# Side-chain replacements in a minibinder for phosphoribosylpyrophosphate synthetase

The target is phosphoribosylpyrophosphate synthetase from Flavobacteriaceae: MTEFAKNEKNNIDEYQKKGYTHSYRFQDGQLVDVNSKIGYLPEDILIVAEHRYEGMSNPSDLSILYVLKTKEGNKGTFLMGYGPTANLEAADFFKEIPRKNNNT

The starting binder, which is the first reference: SREELKEEFIKFVEKYLNKLVEWKEKYLNPAGDTILIKNMMKSGKEIAKKLFSEKEIEIFRKFAFKLWIAHRILSVEEMKELFEEFKKEFLNA

A model of the two together, with the target as the first chain:
Amino acid sequence: MTEFAKNEKNNIDEYQKKGYTHSYRFQDGQLVDVNSKIGYLPEDILIVAEHRYEGMSNPSDLSILYVLKTKEGNKGTFLMGYGPTANLEAADFFKEIPRKNNNT
Amino acid sequence: SREELKEEFIKFVEKYLNKLVEWKEKYLNPAGDTILIKNMMKSGKEIAKKLFSEKEIEIFRKFAFKLWIAHRILSVEEMKELFEEFKKEFLNA
């Protein structure tokens, strides 16, 4: 089985089967639900899991999948690694959100 | 000079290390620390590809990857030790 089959897409699909169906983007200092357009502050978010990946084409390319719940009980994923490079604003946002356990 | 370029790159890397240390001291298990390391590795590789040899690039990648895999279990002192080893290897490469 290739590493691609074990990577971001496979984990996103598995979490969707578990009810983590919302998708998020980081925009304008907030984490935003792609569909509802609702923005969240750090105190509104619980990190359930964090998964880290190396790129298949370039092992130096790293991505992070955050699995999370919001305060109203919605569940979903935020993938840091598609498109533009993550910036310091996103890091600052997430510094205030503790990881629940040391799950990798 | 080439030595000045290496020292400037080391300062760039040190800026990220200093943030990791600060956040490890100030915040409870912060989720953002992994993003800092990702940003450092991507930005640092882009800079180093333009300026430095493959050996120098690999020395940086080795350091950054150690932080990537172990930053949650490393102490502040251990992270600083890894950084000093990186500096020594990078300057001597």

All structures and binding effects described here are computed rather than measured.

## I35F

Ile35, in the binder's second helix, rests against the target's Tyr66, Met80, Ala91 and Phe94. Does I35F weaken the interaction?

Yes, it is predicted to. The mutant has no reliable modelled pose, perhaps because a rigid ring is too bulky for this hydrophobic patch.

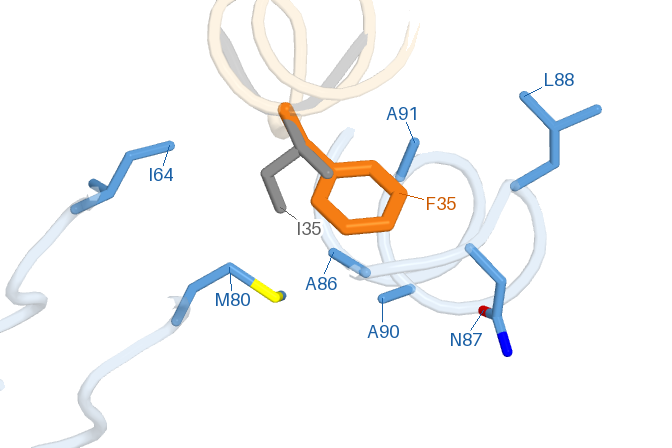
I35F laid onto the reference pose, with the old side chain gray, the new one orange and target residues, including Met80 and Ala91, blue. In every panel, a dashed line is a polar contact in that particular model; some don't hold up in repeat predictions, and the text doesn't count them.

## Y27G

Tyr27, in the loop after the binder's first helix, touches the target's Lys95. Were the binder to carry Y27G, how would it fare?

Far better in the prediction, and this mutant becomes the reference. Gly27's backbone hydrogen-bonds to target Arg99, and binder Leu28 and Asn29 settle against target Lys95, though some nearby backbone bonds are lost. Glycine's flexibility probably lets the loop fit more closely.

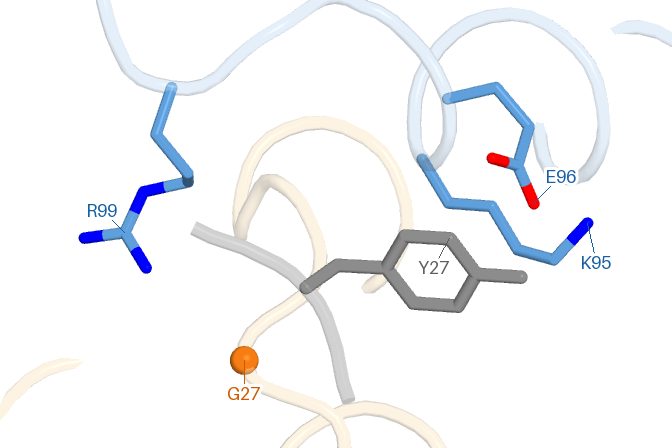
Y27G beside target Lys95, Glu96 and Arg99.

## I35E

Binder Ile35 now touches target Ala90 as well as Tyr66, Met80, Ala91 and Phe94. True or false: I35E makes a weaker binder.

True, it is predicted to be far weaker, with no dependable pose. Burying a carboxylate among nonpolar groups probably strips away its water without compensation.

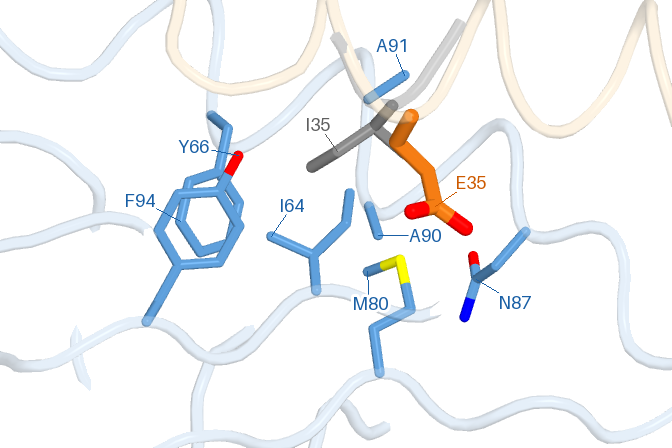
I35E laid onto the reference pose, near target Tyr66, Met80 and Phe94.

## W23Y and H71W

Trp23, in the binder's first helix, lies against target Ala91 and Lys95, while His71, in its third, hydrogen-bonds to target Arg52. How do W23Y and H71W together affect the thermodynamic favourability of binding?

It drops sharply in the computation, and no convincing complex emerges. Reduced packing at 23 or crowding at 71 could be responsible, but the effects cannot be separated.

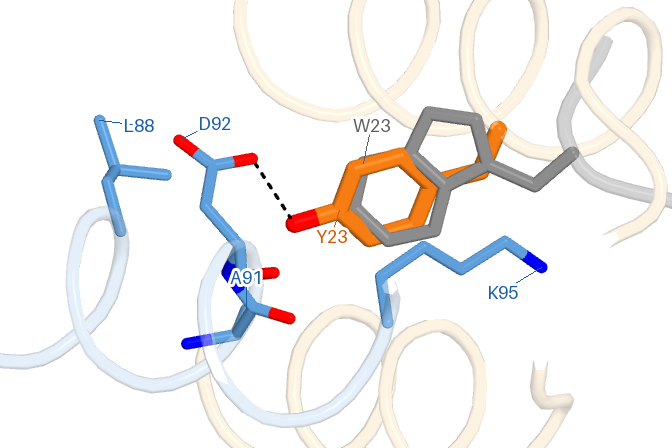
W23Y near target Ala91, Asp92 and Lys95.

## N29Q

The binder's loop residue Asn29 hydrogen-bonds to the backbone of target Lys95 and Ile97 and touches Arg99. Is N29Q expected to increase affinity?

No; a large decrease is expected, and the pose becomes uncertain. Glutamine keeps the amide, but its extra carbon may carry that group past its backbone partner.

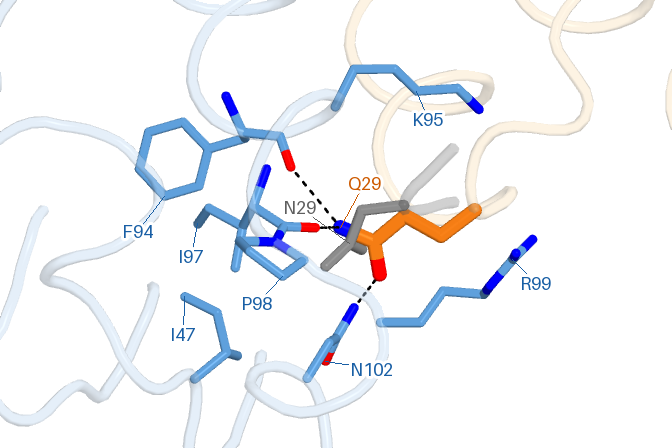
N29Q among target Lys95, Ile97 and Arg99.

## L28E

Leu28, in the same binder loop, leans on target Lys95. Does L28E weaken the interaction?

Yes, predicted binding is far weaker, with no trustworthy pose. Although glutamate could pair with lysine's charge, nonpolar contact with lysine's carbon chain may matter more here.

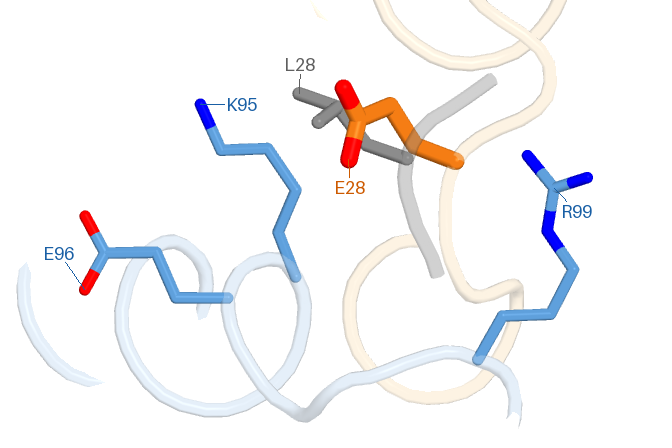
L28E beside target Lys95 and Glu96.

## K38E

Lys38, in the binder's second helix, lies along target Leu62, Ile64 and Met80 and hydrogen-bonds to the backbone of Gly81. How would a binder carrying K38E fare?

Likely far worse than the reference, as the model cannot place it reliably. Glutamate cannot donate that hydrogen bond and probably brings its charge too near the hydrophobic surface.

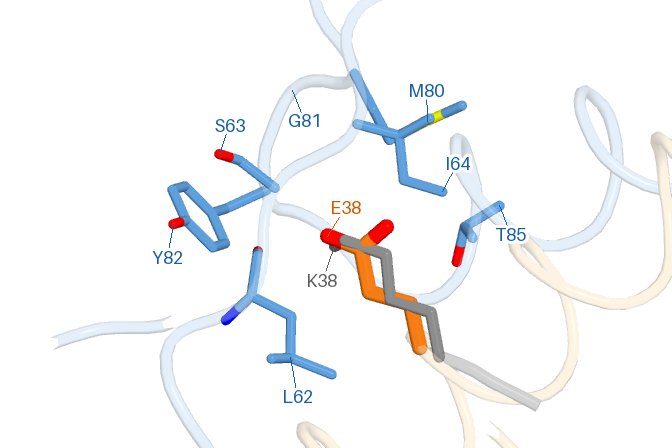
K38E near target Leu62, Ile64, Met80 and Gly81.

## N29E

The side chain of binder Asn29 hydrogen-bonds to the backbone of target Ile97. True or false: N29E makes a weaker binder.

True, by a wide predicted margin, and no pose is well supported. Glutamate is as long as glutamine and lacks the amide donor, so it plausibly misses the same bond.

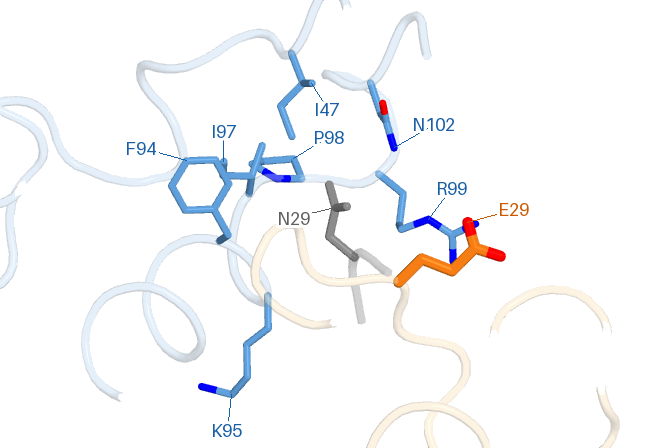
N29E laid onto the reference pose, near target Lys95, Ile97 and Arg99.

## I35V

Binder Ile35 sits among target Tyr66, Met80, Ala90, Ala91 and Phe94. How does I35V affect the favourability of binding?

It is essentially unaffected in the model, and the reference keeps isoleucine. Valine reaches the same partners, while binder Lys45 gains a hydrogen bond to target Ser60. A slightly smaller branched hydrophobic side chain apparently suffices.

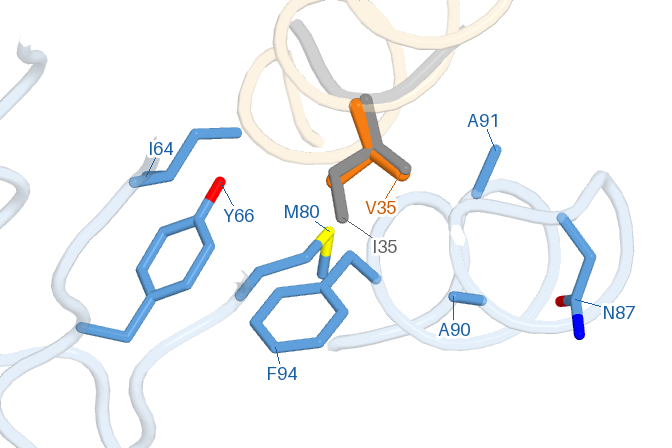
I35V among target Tyr66, Met80, Ala91 and Phe94.

## N29W

Binder Asn29 nestles against target Lys95, Ile97 and Arg99. Is N29W expected to increase affinity?

No; a steep decrease is expected, without a credible pose. The indole is probably too large to reproduce asparagine's close approach to the target backbone.

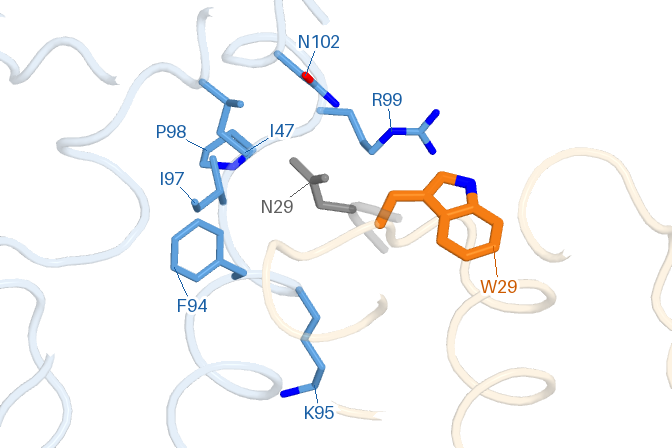
N29W laid onto the reference pose, near target Lys95, Ile97 and Arg99.

## W23D and I35L

Binder Trp23 covers target Ala91 and Lys95, and binder Ile35 occupies the patch around target Met80 and Phe94. Do W23D and I35L together weaken the interaction?

Yes, the modelled interaction weakens. Asp23 forms a salt bridge with target Lys95 but leaves Ala91, while Leu35 keeps isoleucine's partners and adds target Ile64. Binder Asn39 and His71 lose hydrogen bonds to the target. Losing tryptophan's broad face may be the cost, but neither replacement is tested alone.

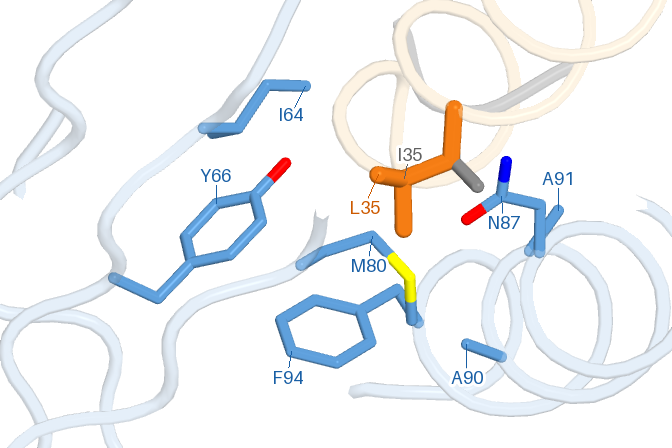
I35L among target Ile64, Tyr66, Met80 and Phe94.

## K45D

Lys45, in the binder's second helix, touches target Ser60. Were the binder to carry K45D, how would it fare?

It is predicted to fare far better and becomes the reference. Asp45 keeps the contact and adds a hydrogen bond to Ser60. A short, negative side chain may suit this spot at the start of a target helix.

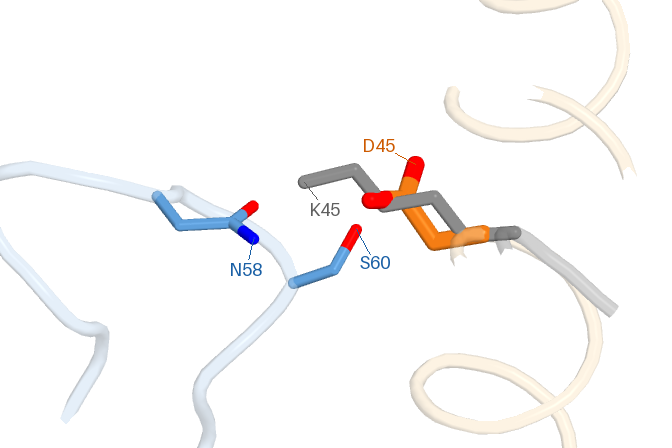
K45D beside target Asn58 and Ser60.

## L28K and A31I

Binder Leu28 touches target Lys95. Ala31, early in the binder's second helix, meets target Tyr66 and Phe94, its backbone hydrogen-bonding to the tyrosine. True or false: L28K with A31I makes a weaker binder.

True, according to the prediction. Lys28 gains a salt bridge with target Glu96 and Ile31 reaches target Ile47 and Asn102, but the bond to Tyr66 disappears. Extra bulk at 31 may displace the backbone, though either replacement could be responsible.

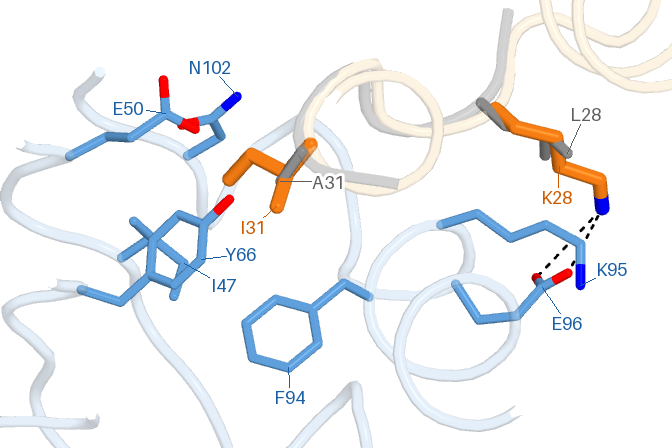
A31I and L28K near target Tyr66, Phe94, Lys95 and Glu96.

## L28F and I69D

Binder Leu28 rests on target Lys95, while Ile69, in the binder's third helix, only grazes target Arg52. How do L28F and I69D affect the favourability of binding?

It goes up in the computation, and both enter the reference. Phe28 stays on Lys95, while Asp69 lies near the like charge of target Glu54. Binder Asp45 shifts from target Ser60 to Pro59, and binder Trp23 gains contact with target Asp92. Aromatic packing along the lysine is a plausible benefit, but the credit cannot be assigned.

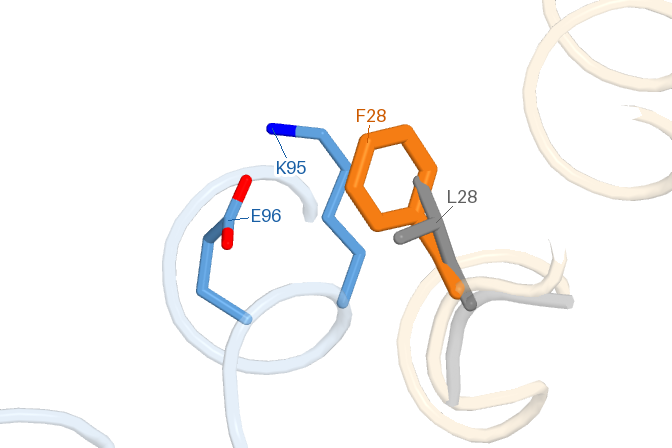
L28F beside target Lys95 and Glu96.

## D45I

Binder Asp45 now sits against target Pro59. Is D45I expected to increase affinity?

No; a large decrease is expected, and the binder's placement becomes unreliable. The proline contact alone does not explain this, though the polar surroundings may favor aspartate.

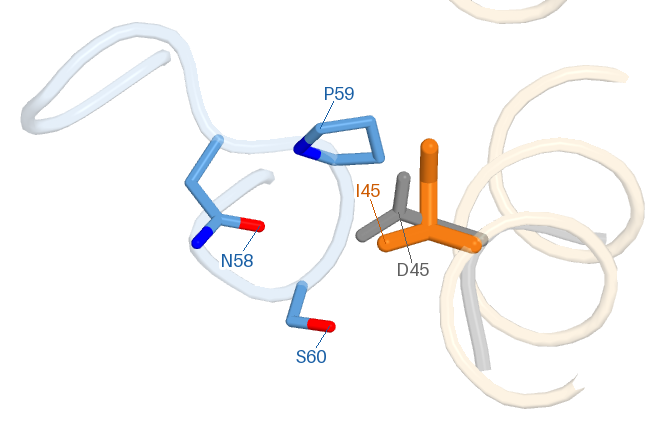
D45I laid onto the reference pose, beside target Asn58, Pro59 and Ser60.

## N29Y

Binder Asn29 now hydrogen-bonds to target Asn102 as well as the backbone of Lys95 and Ile97. Does N29Y weaken the interaction?

Yes, greatly in the prediction, leaving no convincing pose. Like glutamine, glutamate and tryptophan, tyrosine probably overshoots a site suited to a short amide.

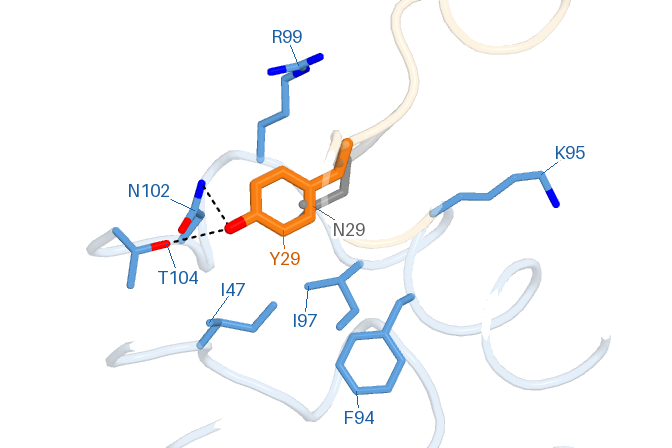
N29Y among target Lys95, Ile97 and Asn102.

## H71R

Binder His71 hydrogen-bonds to target Arg52. How would a binder carrying H71R fare?

Worse than the reference, the model suggests. Arg71 forms a salt bridge with target Glu50 but presses against the positive Arg52, and binder Thr34 and Arg72 lose hydrogen bonds to target Arg52 and Thr104, respectively. Repulsion and lost bonds probably outweigh the new pairing.

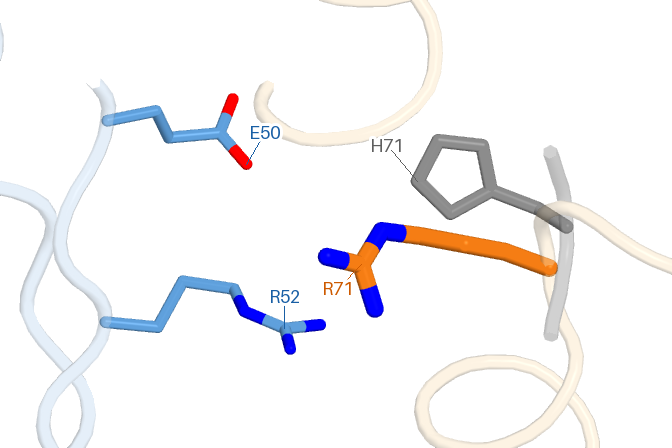
H71R beside target Glu50 and Arg52.

## K38M

Binder Lys38 stretches across target Leu62, Ile64 and Met80 to bond with the backbone of Gly81. True or false: K38M makes a weaker binder.

False, it is predicted to be stronger and becomes the reference. Met38 gives up the hydrogen bond but contacts all those residues plus target Ser63, while binder Lys42 gains bonds to the backbone of target Pro59, Ser60 and Leu62. Methionine seems to offer lysine's reach without the cost of partly burying a charge.

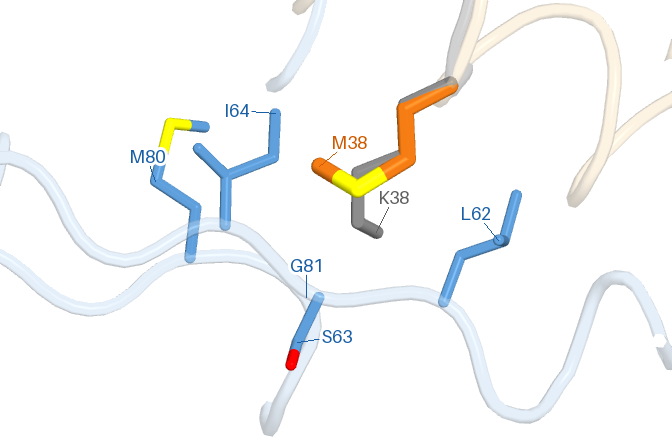
K38M against target Leu62, Ser63, Ile64 and Met80.

## R72E

Arg72, in the binder's third helix, forms a salt bridge with target Glu50, hydrogen-bonds to Thr104 and lies near the positive Arg52. How does R72E affect the favourability of binding?

It is about unchanged in the prediction, so the reference keeps arginine. Glu72 pairs with target Arg52 but sits near Glu50, and binder His71 loses its hydrogen bond. Attraction and repulsion apparently just trade places.

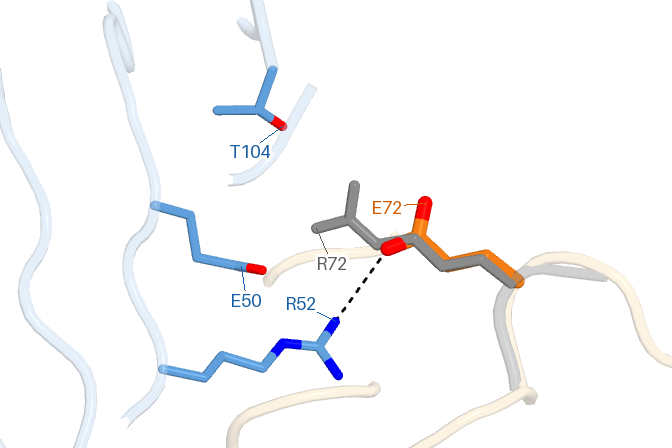
R72E near target Glu50, Arg52 and Thr104.

## What this target wants from a binder

The best design carries Y27G, L28F, K38M, K45D and I69D. Its interface is confidently modelled, and it is predicted to bind far better than the start.

Its sequence: SREELKEEFIKFVEKYLNKLVEWKEKGFNPAGDTILIMNMMKSGDEIAKKLFSEKEIEIFRKFAFKLWDAHRILSVEEMKELFEEFKKEFLNA

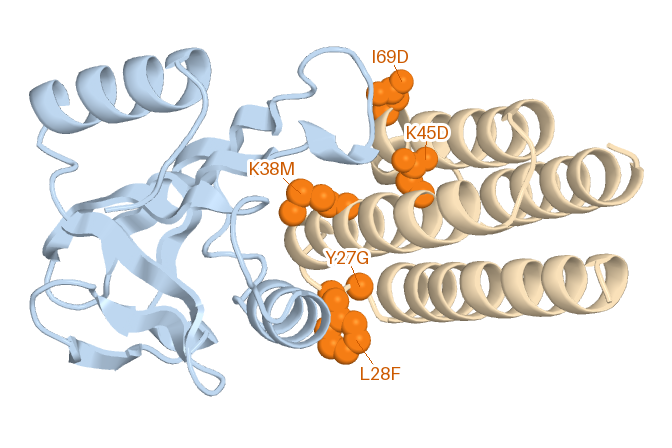
The final complex, with the target pale blue, the binder pale orange and side chains that differ from the start as orange spheres.

The predictions favor a hydrophobic center on the binder's second helix: isoleucine or valine at 35 against target Tyr66, Met80 and Phe94, and methionine at 38 along target Leu62 and Ile64. They disfavor glutamate at either position and phenylalanine at 35. At 45, near target Pro59 and Ser60, they prefer aspartate to lysine or isoleucine.

In the binder's loop, they favor glycine at 27, leucine or phenylalanine at 28 against target Lys95, and asparagine at 29, where every larger replacement tried fares far worse. Binder Trp23 and Ala31 also look worth keeping, though that evidence comes only from paired replacements.

Facing target Glu50 and Arg52, the predictions prefer histidine to arginine at binder position 71 and accept either charge at 72. Overall, they favor close fit and preserved hydrogen bonds over salt bridges gained at their expense.